Client: How does a binder grip a site that mixes greasy leucines and an isoleucine with charged side chains and exposed loop backbone? The target is a lytic transglycosylase domain-containing protein from Aeromonas.

Target: MAQCAPKVPKDVLKKILRHESGGQALAVGLNSDLLQLKTQPKNQQQAERLIRILDAAGLSYDVGVGQVNSRNLSRWGVDPVAALDVCHNLELAQRVYVDCASRYNSVSEILSCYNTNDPLKGVKNGYVSKVLKGKGSVQVDVVKRERPGKPSKSSEPKSNSEREAGWIDDSEEWMKDDGWLQ

Starting binder: MEEKIRREADFAYRFLRTAVQYFLEDLTEENFDLLLDVADNAAEILRKVRRMMREMRRRGGEGRR

This is the structural model for those sequences.
């Protein structure tokens, strides 16, 4: 976890992941204001099929443990199926977070930006409150290798230079536990 | 509210249309099951759109005072 997203404070990353996916690597989010997906994919093949449909339909959707938006993946030239990999997804989520942290200083504004690319809309829609007030642990399958999550030769776009907000710590123990649930 | 109605109905339409196309190009149980799931989600979006349409008519039609 921390090695995959070392620039995001550990407790903040944990809260984001709990809220976004509950730690589910195969999570897919519909970017509908009215509906969350009723049934999440149960295996890799189901997740891939669903993503292919959403992408071919030209719809906006979120991928993986950090729920990285398809428009960012497209802009960065990242294969959305490849973004299902936990470590790769965390690196991409970190990219979103760091970009927001380069523009805003408070955790509230940064989280709002992560959700909406706006420092206030995520506060108004309740996202920031839900992320910060969420309870419980999150379990993420964080099996990290040198390049375990860079499949499909997706080049990460260089469109954004991310700067750290300056409060990222390097601890990561909460994502390496061996319980696979939570 | 009208813009959200249009956007969400279009979402449901594109989602379902594409799932149908994928099933018709590869007739497997897995693709059919996915089509059914997509249809379920699209229908639910449209039901909520119907609620938004009723709310919009209520606000505009009964002489908001």
């Amino acid at each position: 976890m921390a090695q995959c997203a070392p620039k995001v404070p550990k407790d903040v990353l944990k809260k984001i992941l709990r809220h976004e996916s509950g730690g589910q690597a195969l999570a897919v989010g519909l970017n509908s204001d009215l509906l969350q997906l009723k049934t999440q994919p149960k295996n890799q093949q189901q997740a891939e099929r669903l993503i292919r449909i959403l992408d071919a339909a030209g719809l906006s959707y979120d991928v993986g443990v950090g729920q990285v938006n398809s428009r960012n993946l497209s802009r960065w030239g990242v294969d959305p199926v490849a973004a299902l990999d936990v470590c790769h997804n965390l690196e991409l989520a970190q990219r979103v977070y760091v970009d927001c942290a380069s523009r805003y200083n408070s955790v509230s504004e940064i989280l709002s930006c992560y959700n909406t690319n706006d420092p206030l809309k995520g506060v108004k829609n309740g996202y920031v409150s839900k992320v910060l007030k969420g309870k419980g642990s999150v379990q993420v399958d964080v099996v990290k290798r040198e390049r375990p999550g860079k499949p499909s030769k997706s080049s990460e776009p260089k469109s954004n230079s991310e700067r750290e907000a300056g409060w990222i710590d390097d601890s990561e123990e909460w994502m390496k536990d061996d319980g696979w649930l939570q | 509210m009208e813009e959200k109605i249009r956007r969400e109905a279009d979402f449901a339409y594109r989602f379902l249309r594409t799932a149908v196309q994928y099933f018709l190009e590869d007739l497997t149980e897995e693709n059919f099951d996915l089509l059914l799931d997509v249809a379920d989600n699209a229908a639910e979006i449209l039901r909520k759109v119907r609620r938004m349409m009723r709310e919009m008519r209520r606000r505009g039609g009964e002489g908001r005072r």

Consultant: Its two helices must cover the greasy parts without stranding polar groups away from water. All structures and binding effects here are computed, not measured, and may be mistaken.

Client: Take E8R. The binder's Glu8 hydrogen-bonds to target Ser32 and the Asp33 backbone, close to Asp33's like charge.

Consultant: Predicted affinity decreases. The binder sits differently, with Arg8 only grazing target Asp178 and Trp180. Losing the loop hydrogen bonds probably outweighs any relief from repulsion.

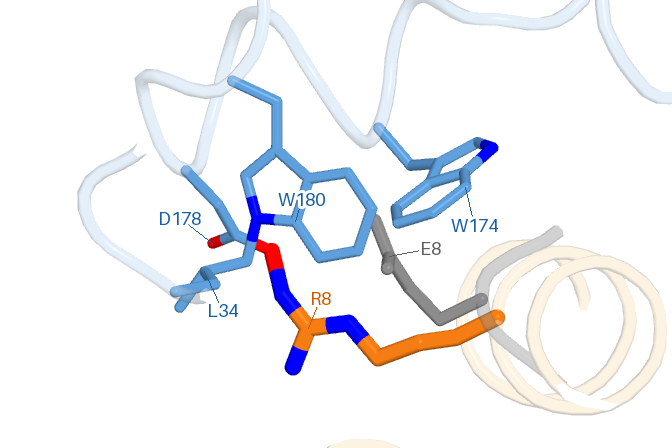
E8R near target Leu34, Asp178 and Trp180, with the old side chain gray, the new orange and target residues blue. Each close-up shows one of several predicted models, with close polar atoms joined by dashes; the text goes by what most predictions agree on, which may be fewer bonds.

Client: And T18V? Thr18 lies against target Ile53, Ala56 and Ala57.

Consultant: Predicted affinity holds steady, so threonine stays. Similarly shaped valine meets the same residues, suggesting the hydroxyl matters little.

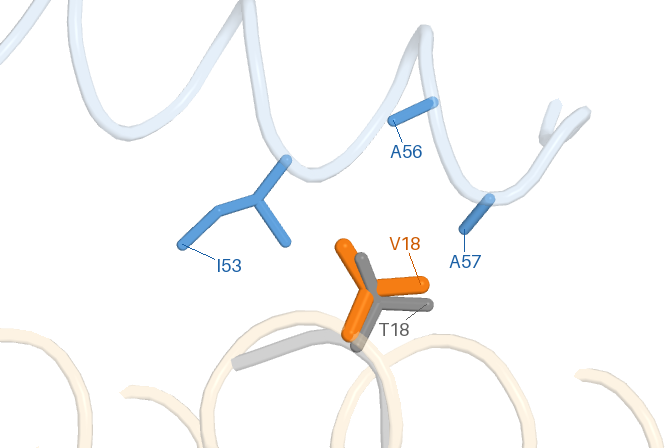
T18V beside target Ile53, Ala56 and Ala57.

Client: What about Y22F? Tyr22 rests on target Arg52, Ile53 and Ala56.

Consultant: Predicted affinity increases, making this the running best. Phenylalanine keeps those contacts, and probably suits the largely nonpolar patch because it has no hydroxyl to pull out of water.

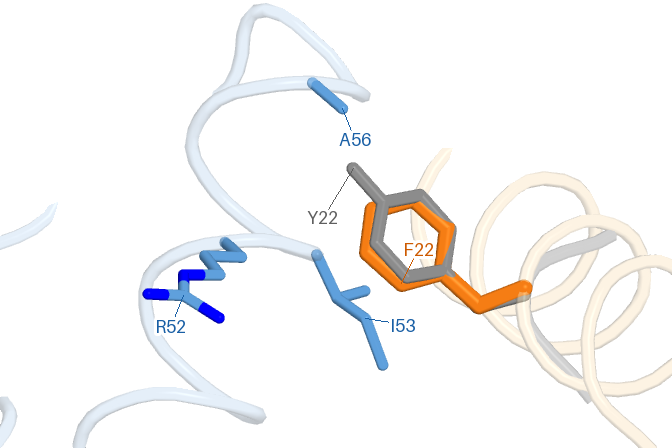
Y22F beside target Arg52, Ile53 and Ala56.

Client: F11N replaces a ring touching target Leu30, Ser32 and Leu59.

Consultant: Here predicted affinity decreases. Asn11 reaches only Leu59, while the binder's Arg14 loses Leu59 and its Phe15 loses Leu30. Nothing appears to compensate for the lost packing.

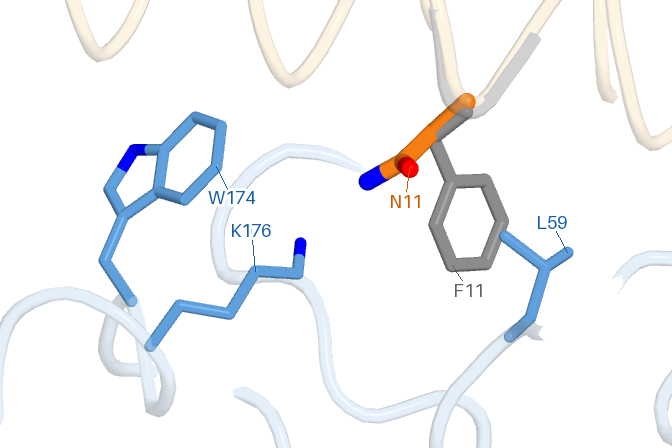
F11N with target Leu59, Trp174 and Lys176.

Client: What of K4F/F11D/T18S? Lys4 touches target Asp33, Phe11 those leucines and Ser32, and Thr18 the Ile53 patch.

Consultant: The mutant's predicted affinity decreases. The binder shifts: Phe4 adds target Leu34, Asp11 keeps only Leu59, and Ser18 bonds to the Ile53 backbone but leaves Ala56. Thinner packing may be responsible, but no single change can be blamed.

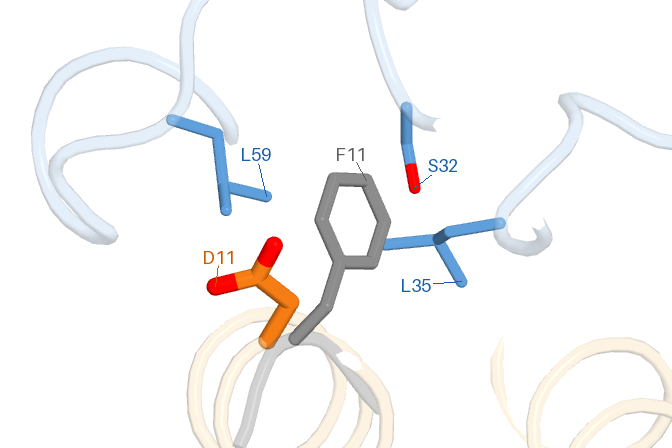
F11D with target Ser32, Leu35 and Leu59.

Client: Consider R7Y/F22L/M52I. Arg7 forms a salt bridge with target Asp33, Phe22 covers Arg52, Ile53 and Ala56, and Met52 touches target Leu34.

Consultant: Predicted affinity decreases sharply. In a shifted pose, Tyr7 bonds to the target's Asn31 backbone, Leu22 retains only Ile53, and Ile52 still meets Leu34. Losing the salt bridge and the ring's coverage together may explain it.

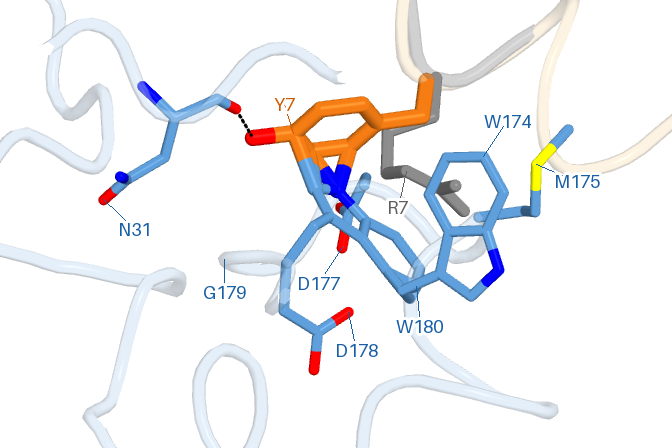
R7Y with target Asn31, Trp174 and Asp178.

Client: And F11D/N41D/I45A? Phe11 touches target Leu30, Ser32 and Leu59, Asn41 and Ile45 touch Leu35, and Asn41 bonds to the Lys38 backbone.

Consultant: Predicted affinity increases, and all three changes join the running best. Asp11 touches Leu59, Asp41 meets Leu37 and keeps the backbone bond, and Ala45 meets target Leu34 and Leu35. The binder resettles, its Lys4 pairing with Asp33, and its Glu8 and Arg14 bonding to the backbones of Leu34 and Ala57. Smaller side chains may permit this fit, though the credit cannot be divided.

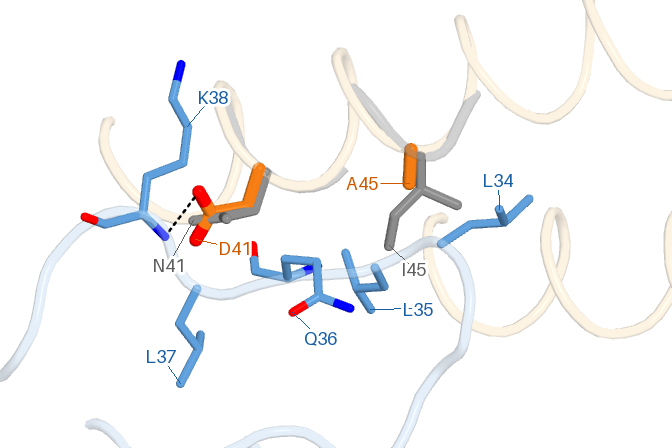
N41D/I45A along target Leu34, Leu35, Leu37 and Lys38.

Client: How does A45E fare, where Ala45 sits against target Leu34 and Leu35?

Consultant: It decreases predicted affinity. Glu45 touches the same leucines, and the binder's Glu8 loses its bond to the Leu34 backbone. A charge is probably costly against such greasy neighbours.

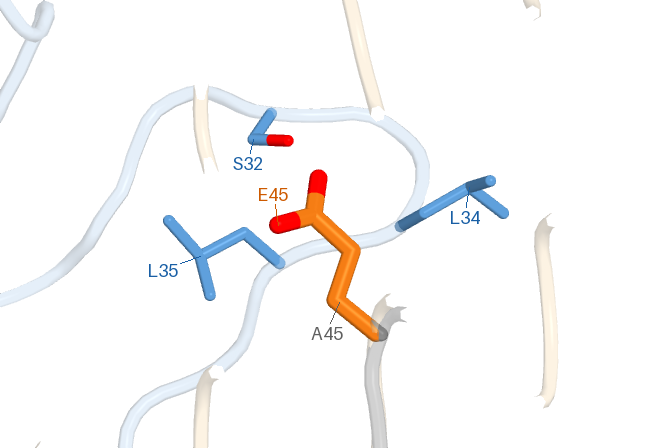
A45E with target Ser32, Leu34 and Leu35.

Client: What about M1L/K4L/F15Y? Met1 has no lasting contact, Lys4 pairs with target Asp33, and Phe15 nestles among Leu35, Leu37, Leu50, Ile53, Leu54 and Leu59.

Consultant: Predicted affinity decreases. Leu1 stays free, Leu4 touches Asp33 without a salt bridge, and Tyr15 loses Leu37. The missing charge pair or a hydroxyl among leucines could be responsible.

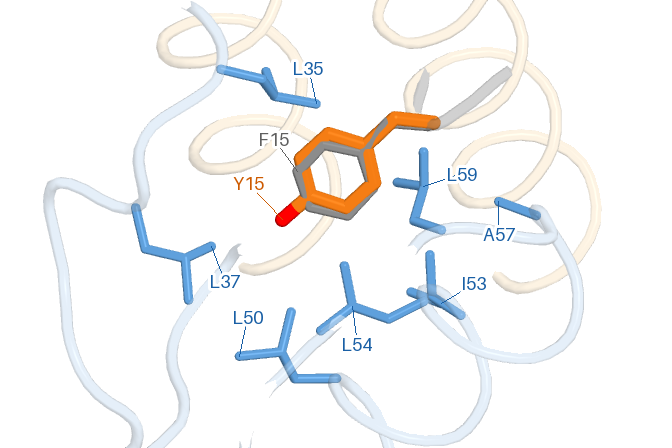
F15Y among target Leu35, Leu37, Leu50, Ile53, Leu54 and Leu59.

Client: In A45G/K48N/M52A, all three old residues touch target Leu34. Ala45 also meets Leu35, and Lys48 bonds to the Leu34 backbone.

Consultant: Predicted affinity is about unchanged, so the running best stands. Gly45 and Ala52 make only glancing contact, while Asn48 preserves the bond. Bulk seems dispensable here.

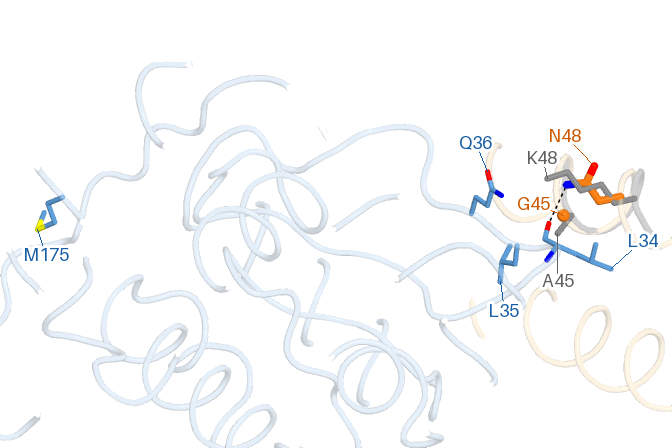
A45G/K48N near target Leu34, Leu35 and Gln36.

Client: And D41W? Asp41 touches target Leu37 and bonds to the Lys38 backbone.

Consultant: There is no real change in predicted affinity, and aspartate stays. Trp41 lies against both residues, perhaps replacing the lost bond with packing.

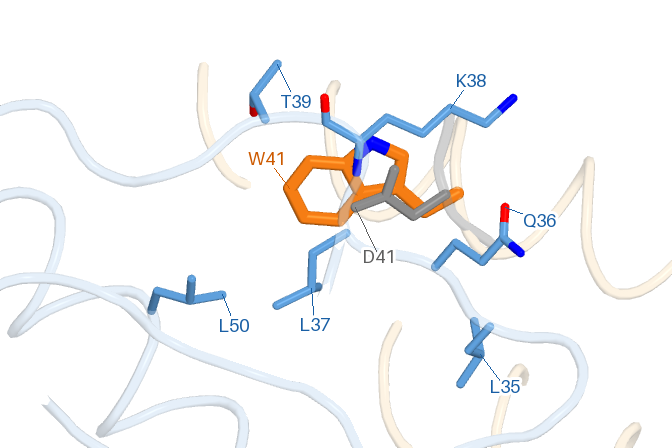
D41W beside target Leu35, Leu37 and Lys38.

Client: R59K alters a binder residue with no stable target contact.

Consultant: Predicted affinity stays level, and the change is set aside. Lys59 keeps the charge and likewise finds no lasting partner.

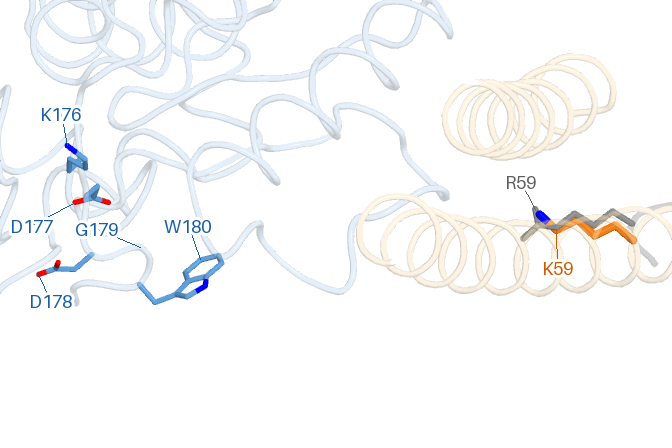
R59K with target Lys176 through Trp180.

Client: What of K4L/R51E/M52L? Lys4 pairs with target Asp33, Arg51 has no settled contact, and Met52 touches target Leu34.

Consultant: This mutant leaves predicted affinity much the same and is not kept. Leu4 touches Asp33, Glu51 stays free, and Leu52 meets Leu34. New bonds from the binder's Asp11 to Ser32 and Glu8 to the Leu35 backbone may offset the lost salt bridge and Glu8's lost bond to Ser32.

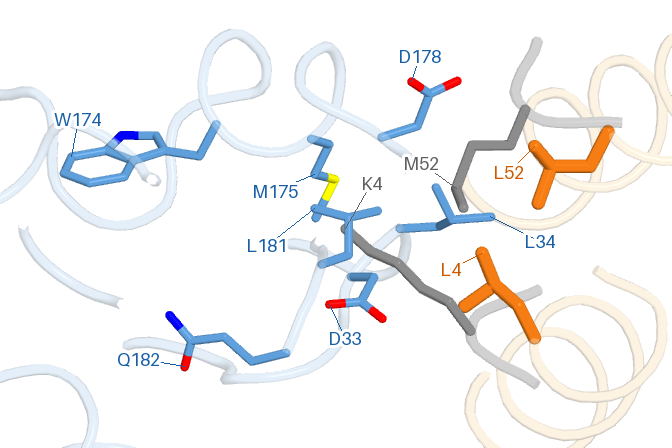
K4L/M52L with target Asp33, Leu34 and Trp174.

Client: And K4L alone, at the lysine paired with target Asp33?

Consultant: Predicted affinity hardly moves, so lysine remains. Leu4 touches Asp33, and the same hydrogen bonds rearrange. The salt bridge looks replaceable, which points to F15Y as the likelier cause of the decrease with M1L/K4L/F15Y.

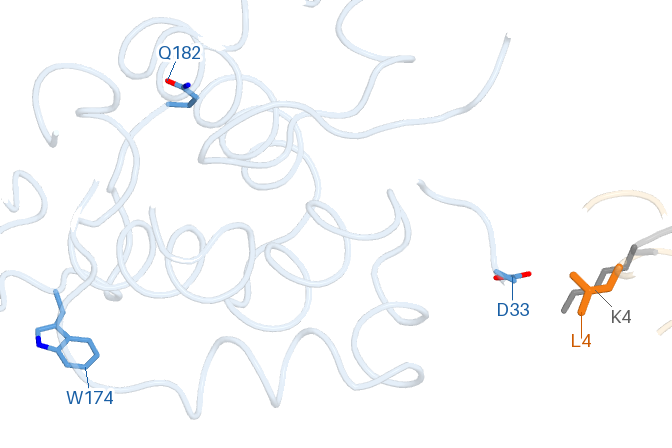
K4L with target Asp33, Trp174 and Gln182.

Client: Take E30R/L34F/D41Q. Glu30 touches target Arg49, the binder's Leu34 meets Arg49, Leu50 and Ile53, and Asp41 touches Leu37 and bonds to the Lys38 backbone.

Consultant: Predicted affinity decreases. Arg30 only brushes Gln46, Phe34 loses Arg49, and Gln41 touches Gln36 and Lys38 without the bond. The binder's Phe22 gains Arg49, but its Phe15 loses Leu50 and its Ala19 loses Ile53. Repulsion from Arg49 or crowding by the new ring could contribute.

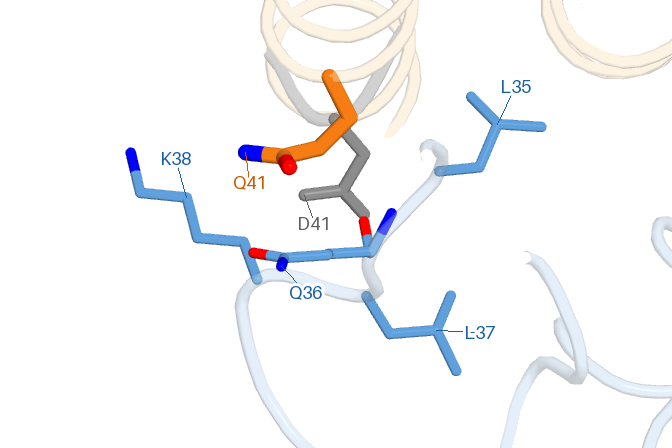
D41Q along target Leu35, Gln36, Leu37 and Lys38.

Client: And T18F/F22I/E55K? Thr18 touches target Ile53, Ala56 and Ala57, Phe22 touches Arg52, Ile53 and Ala56, and Glu55 has no persistent partner.

Consultant: Predicted affinity is essentially unchanged, and the running best stays. Phe18 covers both alanines, Ile22 covers Arg52 and Ile53, and Lys55 remains free. The pair may simply share out the same surface differently.

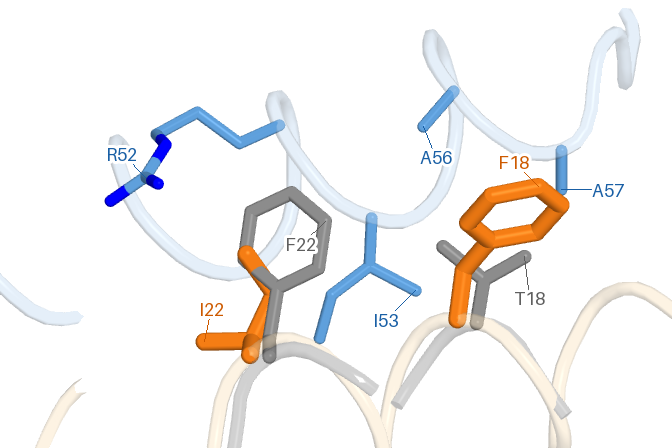
T18F/F22I beside target Arg52, Ile53, Ala56 and Ala57.

Client: Which design is best overall?

Consultant: The one carrying F11D/Y22F/N41D/I45A. Its predicted affinity is far above the starting binder's, and its interface is modelled with confidence.

Final binder: MEEKIRREADDAYRFLRTAVQFFLEDLTEENFDLLLDVADDAAEALRKVRRMMREMRRRGGEGRR

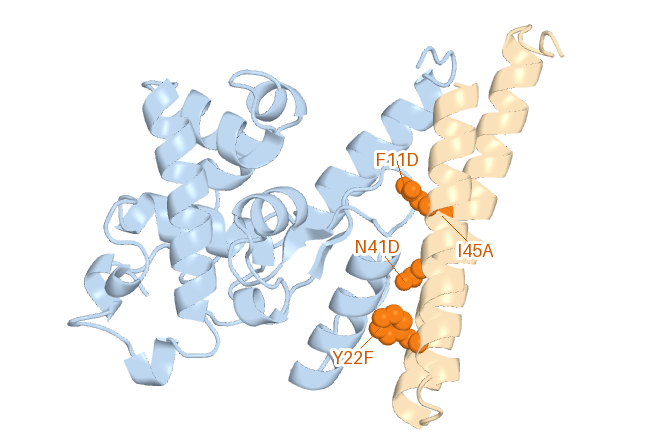
The final complex, with the target pale blue, the binder pale orange and changed side chains as orange spheres.

Client: So what does this target want?

Consultant: The predictions favor a nonpolar core around target Ile53 and the nearby leucines, supplied by the binder's Phe15, Ala19, Phe22 and Leu34. Phenylalanine is preferred to tyrosine at 22, and probably at 15. Position 18 accepts threonine or valine.

Along the target's loop, they favor Glu8 as a hydrogen-bonding partner, a polar side chain at 48 that reaches the backbone, and a small, uncharged residue at 45. Asp11 and Asp41 are supported only in combination with Ala45. Positions 4, 41, 52 and 59 tolerate some variation.

They disfavor arginine at 8, glutamate at 45 and asparagine alone in place of Phe11. Less certainly, they argue against a positive charge facing target Arg49, or shrinking Phe22 without covering Ala56 some other way.